# Designing a minibinder for a Vibrionaceae SRPBCC domain-containing protein

A phenylalanine, set between a nearby tyrosine and a tryptophan, marks the binding site on this SRPBCC domain-containing protein from Vibrionaceae. The starting binder has 86 residues and four helices.

Target sequence: MPIFSSHALLAASMSASAMLGAKSVHTEIIIPSEPENVWQVLTDIERYQEWNPAITLVSGKLEVGNKVTYYFQETESKGANISSEVIEITPSTHLNHKGGIWGVITFDQHYHLESHELGTKFTIHEDYTGVYVNFWDESHTRLQYQKMAGALKVRVLDLYPSE

Starting binder: MSEEEKERALLEKIEKALKAFLQALEDGVPSEELEALVKQFEPDELERFQRYAQAAILLAREYGVEAFTDEVFRELIEEMAAQERQ

Backbone model:
Amino acid sequence: MPIFSSHALLAASMSASAMLGAKSVHTEIIIPSEPENVWQVLTDIERYQEWNPAITLVSGKLEVGNKVTYYFQETESKGANISSEVIEITPSTHLNHKGGIWGVITFDQHYHLESHELGTKFTIHEDYTGVYVNFWDESHTRLQYQKMAGALKVRVLDLYPSE
Amino acid sequence: MSEEEKERALLEKIEKALKAFLQALEDGVPSEELEALVKQFEPDELERFQRYAQAAILLAREYGVEAFTDEVFRELIEEMAAQERQ
Repeated sequence: MPIFSSHALLAASMSASAMLGAKSVHTEIIIPSEPENVWQVLTDIERYQEWNPAITLVSGKLEVGNKVTYYFQETESKGANISSEVIEITPSTHLNHKGGIWGVITFDQHYHLESHELGTKFTIHEDYTGVYVNFWDESHTRLQYQKMAGALKVRVLDLYPSE
Repeated sequence: MSEEEKERALLEKIEKALKAFLQALEDGVPSEELEALVKQFEPDELERFQRYAQAAILLAREYGVEAFTDEVFRELIEEMAAQERQ
């Protein structure tokens, strides 16, 4: 039977300060297709359920200033609805969402597309801040973004076979 | 409400938010319940919650989440509040 001593309670309370944690995840791959093709698949969020193992659309439309809610598959058995605001849409270049729970954890998600000798360099980068981040294991999210990037490559090549 | 009654009401809100916070960490994702509870806080109340959440996590890592009965949550909250009065 676990018992907290008064010393343990006092020590935890004296050690606790409102420190905002900061972490990030980053994934990038080369997709052998033009940025415009990658962009078409990436921004067709209503079709995410056909190919995207990490993220599917719950509600909303991809327009700057809109709230868009996605289901994010954090692990094989658990996921959650995540509401975000669309911050920036620059065709074939950059898509940015922000969201979270102010004061607890916020995320700033970036998709970048850059022309590359072998096609497109596709990047998923997400920054997290908040007290929740201090204790949150970001490795599951990193893995899911890696899976998404790979699945995006497959889907793009399926829809846009290269010559 | 007296100042004492206002403080008790706030600490009850913090207790609910702490339970939701630990559950969200166990689940690995933030929850709508946690968001709803946190939105009720004024800025200074939110800062208190953040400190209490960090303390709760430190204890949960040492003793396990299953150690957090209602009584344990209350003991933590009372200790944090007592320290803030000093």

Besides that residue, Phe135, the target offers a hydrophobic stretch around Ile101 and a largely nonpolar N-terminal segment. All structures and binding effects here, however plausible, are computed rather than measured. Each step alters the baseline, the best binder so far.

## Helix 3 and its neighbours

Q: What follows from changing valine 29 to histidine and glutamine 54 to tyrosine? In the first loop, Val29 touches target Glu74 and Ala80 and makes a backbone hydrogen bond to Tyr132. On helix 3, Gln54 meets target Ala16 and Phe135.

A: Predicted binding is greatly improved, and both substitutions enter the baseline. The binder shifts, with His29 keeping the target Ala80 and Tyr132 contacts and Tyr54 lying against target Met19, Val131, Asn134 and Phe135. The ring may fill this hydrophobic patch better, though neither substitution is isolated here.

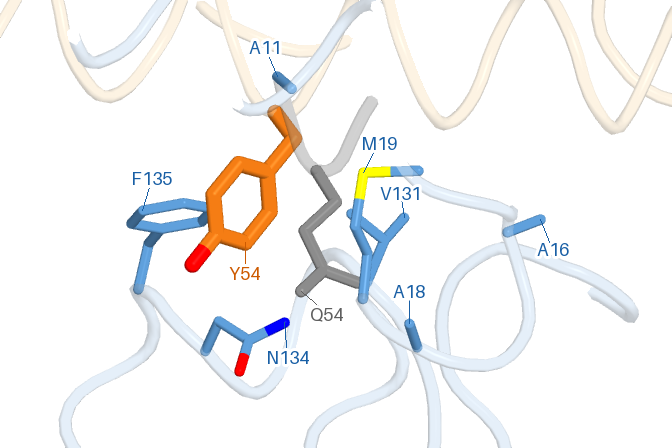
Glutamine 54 to tyrosine, with the old side chain gray, the new one orange, and target residues including Met19 and Phe135 blue. These views use one predicted model apiece and draw its polar contacts as dashes; the discussion ignores those that don't recur across predictions.

Q: Glu75 on binder helix 4 rests against target Phe4. Does changing glutamate 75 to aspartate matter?

A: Predicted binding is essentially unchanged, and the baseline stays. Asp75 only grazes target Phe4, suggesting that this contact contributes little.

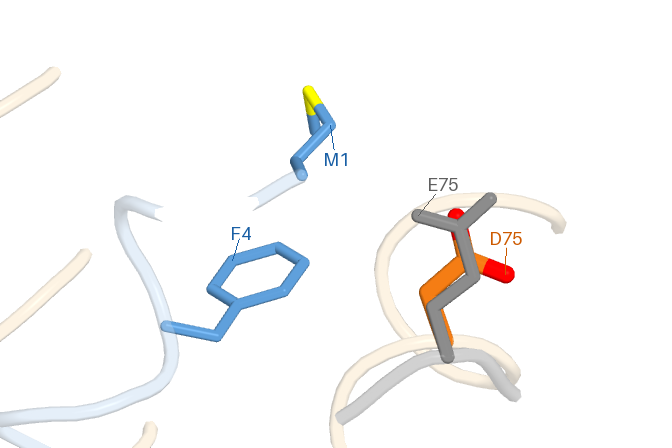
Glutamate 75 to aspartate, near target Met1 and Phe4.

Q: Leu59 on binder helix 3 also touches target Phe4. What does leucine 59 to proline do?

A: It is predicted to weaken binding and is dropped. Pro59 reaches target Phe4 and His7, but proline lacks a backbone amide hydrogen and probably disturbs the helix.

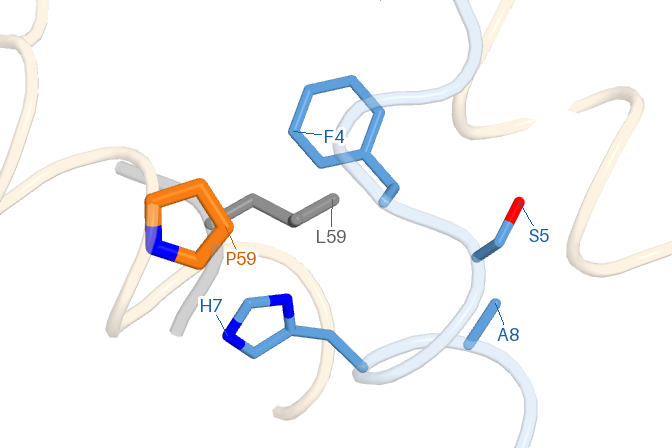
Leucine 59 to proline, beside target Phe4 and His7.

## The first loop and the helical face

Q: Binder His29 touches target Ala80 and bonds through the backbone to Tyr132. How does histidine 29 to tryptophan fare?

A: Predicted binding is reduced, so histidine stays. Trp29 instead meets target Ile101, Val104 and Ile105, and binder residues 24 and 29 lose their hydrogen bonds to target Tyr132. The larger ring seems to displace the loop.

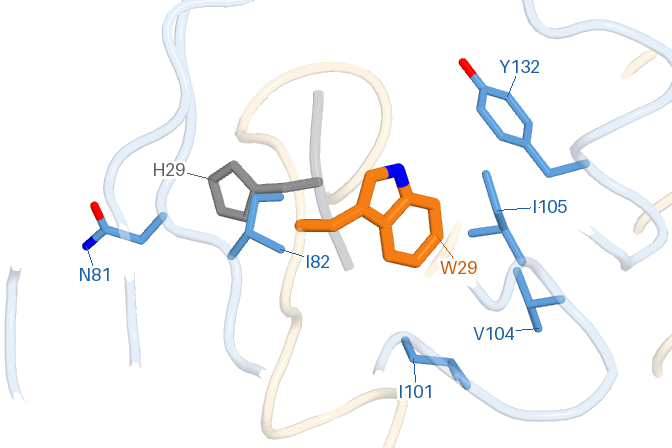
Histidine 29 to tryptophan, with the old binder overlaid on the new pose, near target Ile101 and Tyr132.

Q: What about glycine 28 to tryptophan with arginine 51 to leucine? Gly28 in the loop skims target Glu74, Tyr132 and Trp136, while Arg51 on helix 3 contacts target Ala12 and Met19.

A: The pair is predicted to weaken binding and is discarded. Trp28 reaches target Lys78, Trp136 and Asp137, and Leu51 adds target Ala11, but binder Pro30 leaves target Tyr132. The loop may need glycine's flexibility, although either substitution could be responsible.

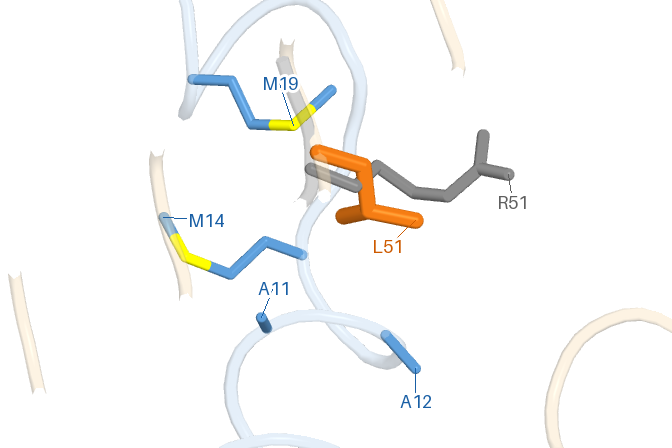
Arginine 51 to leucine, near target Ala11, Ala12 and Met19.

Q: Suppose arginine 51 to glutamine accompanies arginine 61 to lysine? Arg51 meets target Ala12 and Met19, and Arg61, further along helix 3, touches target Phe135 and hydrogen-bonds to its backbone.

A: Predicted binding is about the same, and neither is kept. Gln51 retains target Met19, while Lys61 touches target Phe135 and bonds to the Asn134 backbone. These long polar replacements apparently do similar work.

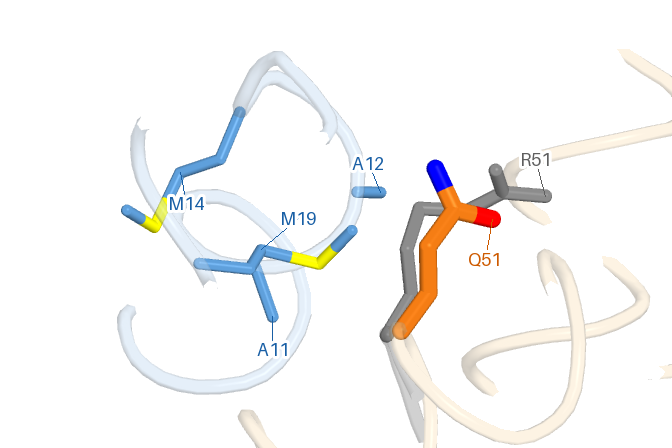
Arginine 51 to glutamine, near target Ala12 and Met19.

Q: Gln83 on binder helix 4 lies against target Leu9. What comes of glutamine 83 to arginine?

A: With predicted binding effectively unchanged, the baseline stands. Arg83 also touches target Leu9, which presumably gains nothing from a nearby charge.

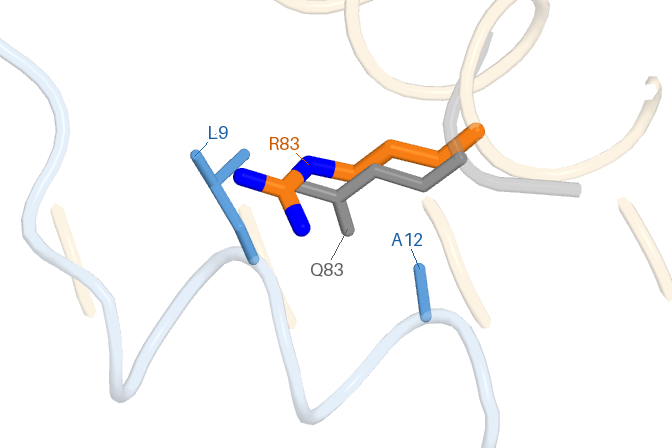
Glutamine 83 to arginine, beside target Leu9 and Ala12.

Q: Binder Tyr54 contacts target Met19, Val131, Asn134 and Phe135. What is the effect of tyrosine 54 to leucine?

A: Predicted binding is sharply reduced, and tyrosine remains. Leu54 touches target Met14, Met19 and Phe135 but misses Val131 and Asn134. Hydrophobicity alone seems insufficient without tyrosine's reach and flat ring.

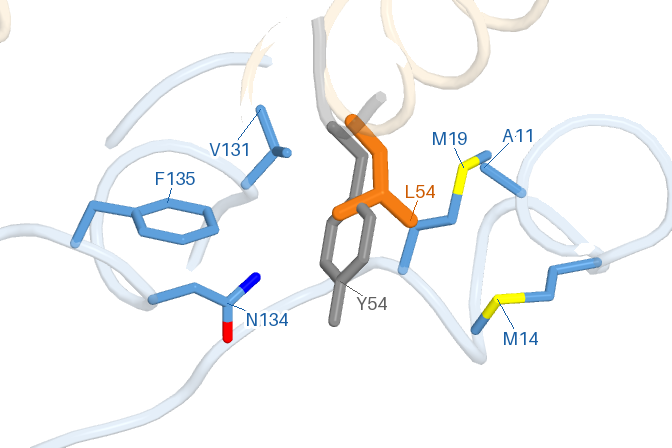
Tyrosine 54 to leucine, among target Met19, Val131, Asn134 and Phe135.

Q: How do proline 30 to tyrosine and glutamate 47 to valine fare together? Loop residue Pro30 sits against target Ile101, Ile105 and Tyr132, and Glu47 on helix 3 against target Ala16.

A: They are predicted to weaken binding greatly and are rejected. Tyr30 keeps only target Ile101, Val47 still meets target Ala16, and binder His29 loses its bond to target Tyr132. Proline may hold the loop in shape, but this step cannot separate the two effects.

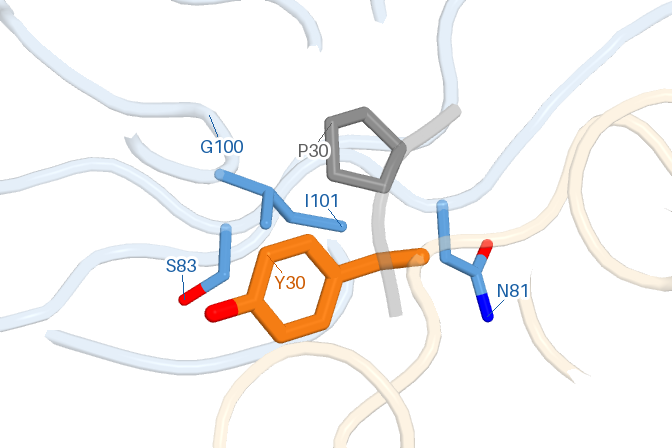
Proline 30 to tyrosine, with the old binder overlaid on the new pose, near target Gly100 and Ile101.

## Helices 3 and 4

Q: Phe73 on binder helix 4 has no persistent target contact. What happens on changing phenylalanine 73 to isoleucine?

A: Predicted binding is improved, giving a new baseline. Ile73 also stays clear of the target, but binder Arg51 gains a hydrogen bond to the target Met14 backbone, and binder Ala53 and Ile57 meet target Val131. Repacking within the binder is possible, though the contacts do not establish a cause.

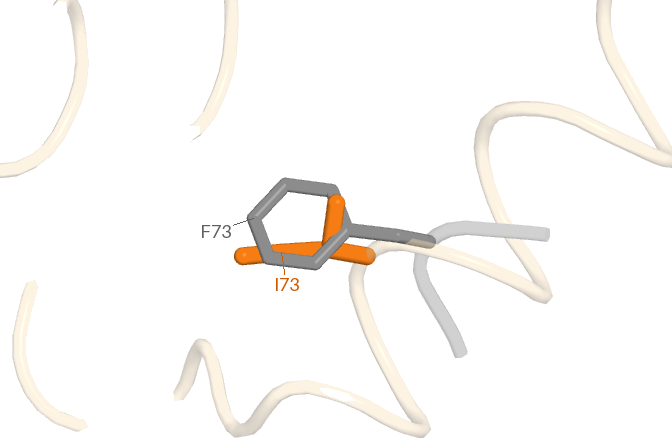
Phenylalanine 73 to isoleucine, with no target residue near enough to show.

Q: Ile57 on binder helix 3 touches target Val131, Asn134 and Phe135. Where does isoleucine 57 to glycine lead?

A: It is predicted to strengthen binding and is carried forward. Gly57 hardly reaches target Phe135, but binder Tyr54 and Leu58 now contact that ring. Removing the side chain may let these neighbours settle closer.

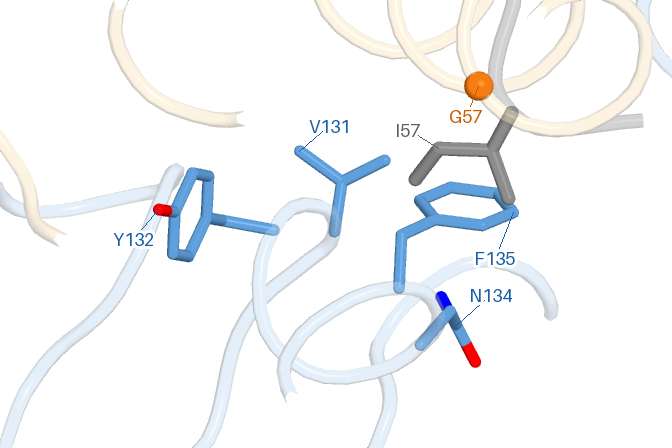
Isoleucine 57 to glycine, near target Val131, Asn134 and Phe135.

Q: Met80 on binder helix 4 meets target Ala8 and Ala12. Does methionine 80 to leucine make a difference?

A: Predicted binding is roughly unchanged, so methionine stays. Leu80 merely brushes target Ala12, suggesting that close packing here is dispensable.

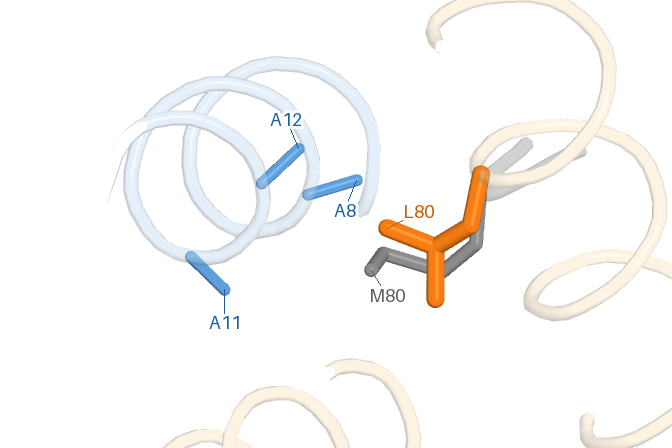
Methionine 80 to leucine, near target Ala8 and Ala12.

## Around the rim of the site

Q: Binder Gly28 makes a backbone hydrogen bond to target Trp136, and binder Arg51 contacts target Ala12, Met19 and the Met14 backbone. What results from glycine 28 to tyrosine plus arginine 51 to leucine?

A: Predicted binding is reduced, and the baseline holds. Tyr28 touches target His140 and Leu51 touches target Ala11 and Met19, with their predecessors' hydrogen bonds gone. The cause could be bulk in the loop, the leucine, or both.

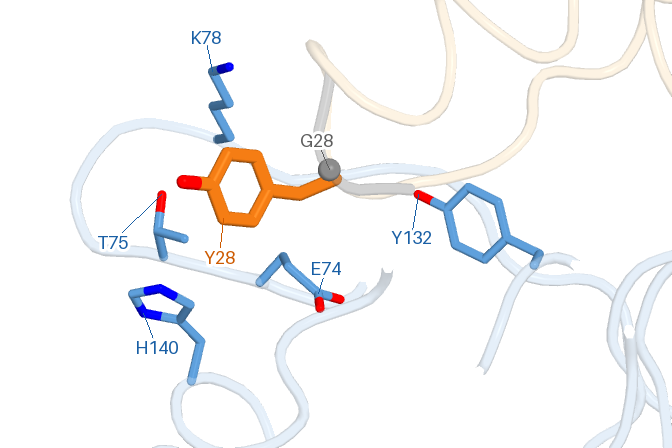
Glycine 28 to tyrosine, near target Lys78, Tyr132 and His140.

Q: Binder Glu75 still rests against target Phe4. How does glutamate 75 to aspartate behave in this baseline?

A: Again predicted binding is about unchanged, and glutamate stays. Asp75 touches target Met1 instead, consistent with a tolerant position.

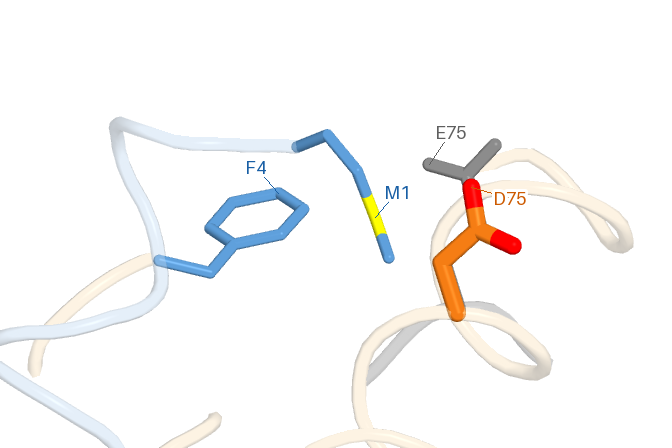
Glutamate 75 to aspartate, beside target Met1 and Phe4.

Q: What of phenylalanine 21 to tyrosine with glutamate 79 to glutamine? Phe21 on helix 1 contacts target Val104 and Tyr132, and Glu79 on helix 4 contacts target Phe4.

A: The pair leaves predicted binding much the same and is not adopted. Both positions keep their partners, probably because their shapes change little.

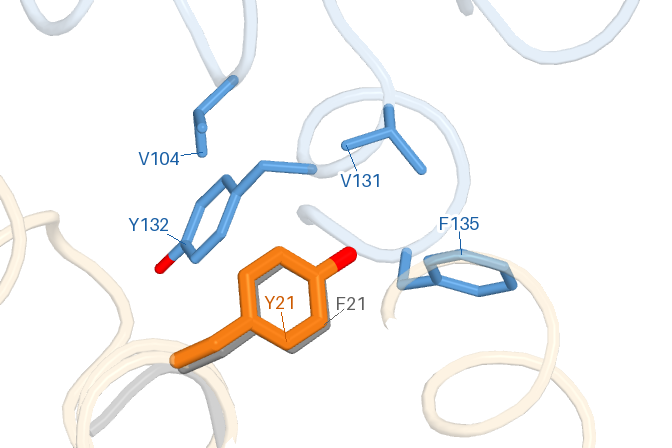
Phenylalanine 21 to tyrosine, near target Val104 and Tyr132.

Q: Leu34 on binder helix 2 leans on target Ile101. What does leucine 34 to proline bring?

A: It is predicted to weaken binding and is set aside. Pro34 still meets target Ile101, but binder Asp27 loses its backbone hydrogen bond to target Lys78. Proline may distort the helix and the preceding loop.

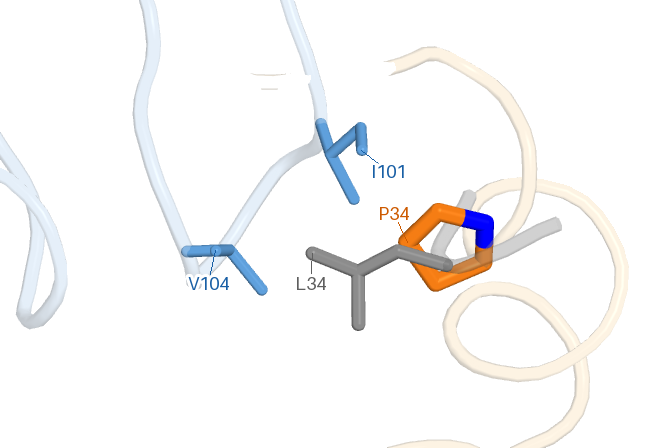
Leucine 34 to proline, near target Ile101 and Val104.

## The whole interface

The best design carries valine 29 to histidine, glutamine 54 to tyrosine, isoleucine 57 to glycine and phenylalanine 73 to isoleucine. Its predicted binding is greatly improved over the start, and its interface is modelled with confidence.

Final binder: MSEEEKERALLEKIEKALKAFLQALEDGHPSEELEALVKQFEPDELERFQRYAYAAGLLAREYGVEAFTDEVIRELIEEMAAQERQ

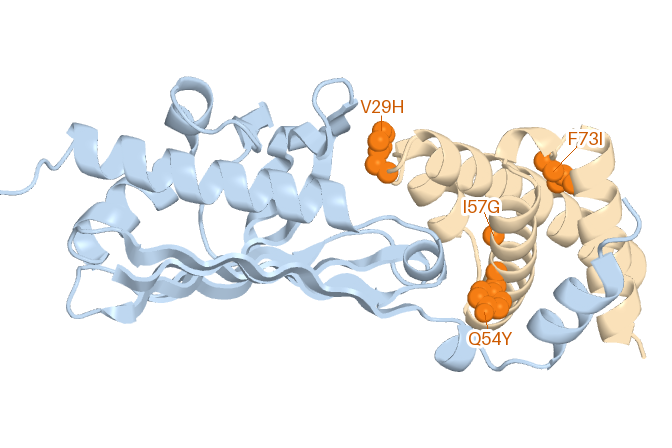
The final complex, with the target pale blue, the binder pale orange and side chains that differ from the start as orange spheres.

The predictions favor tyrosine at binder position 54, bridging target Met19 and the Val131 to Phe135 patch, with glycine at binder position 57 apparently leaving it room. They favor a binder loop of Gly28, His29 and Pro30 against target Tyr132 and Trp136, and isoleucine over phenylalanine at binder position 73, away from the interface. Nonpolar binder residues Phe21, Leu34 and Val38 cover target Ile101 and Val104, while binder positions 75, 79, 80 and 83 tolerate the substitutions tried.

The predictions disfavor proline at helical binder positions 34 and 59, leucine at 54 and tryptophan at 29. Large aromatics at 28 and 30 also look risky, although they appear only alongside other substitutions.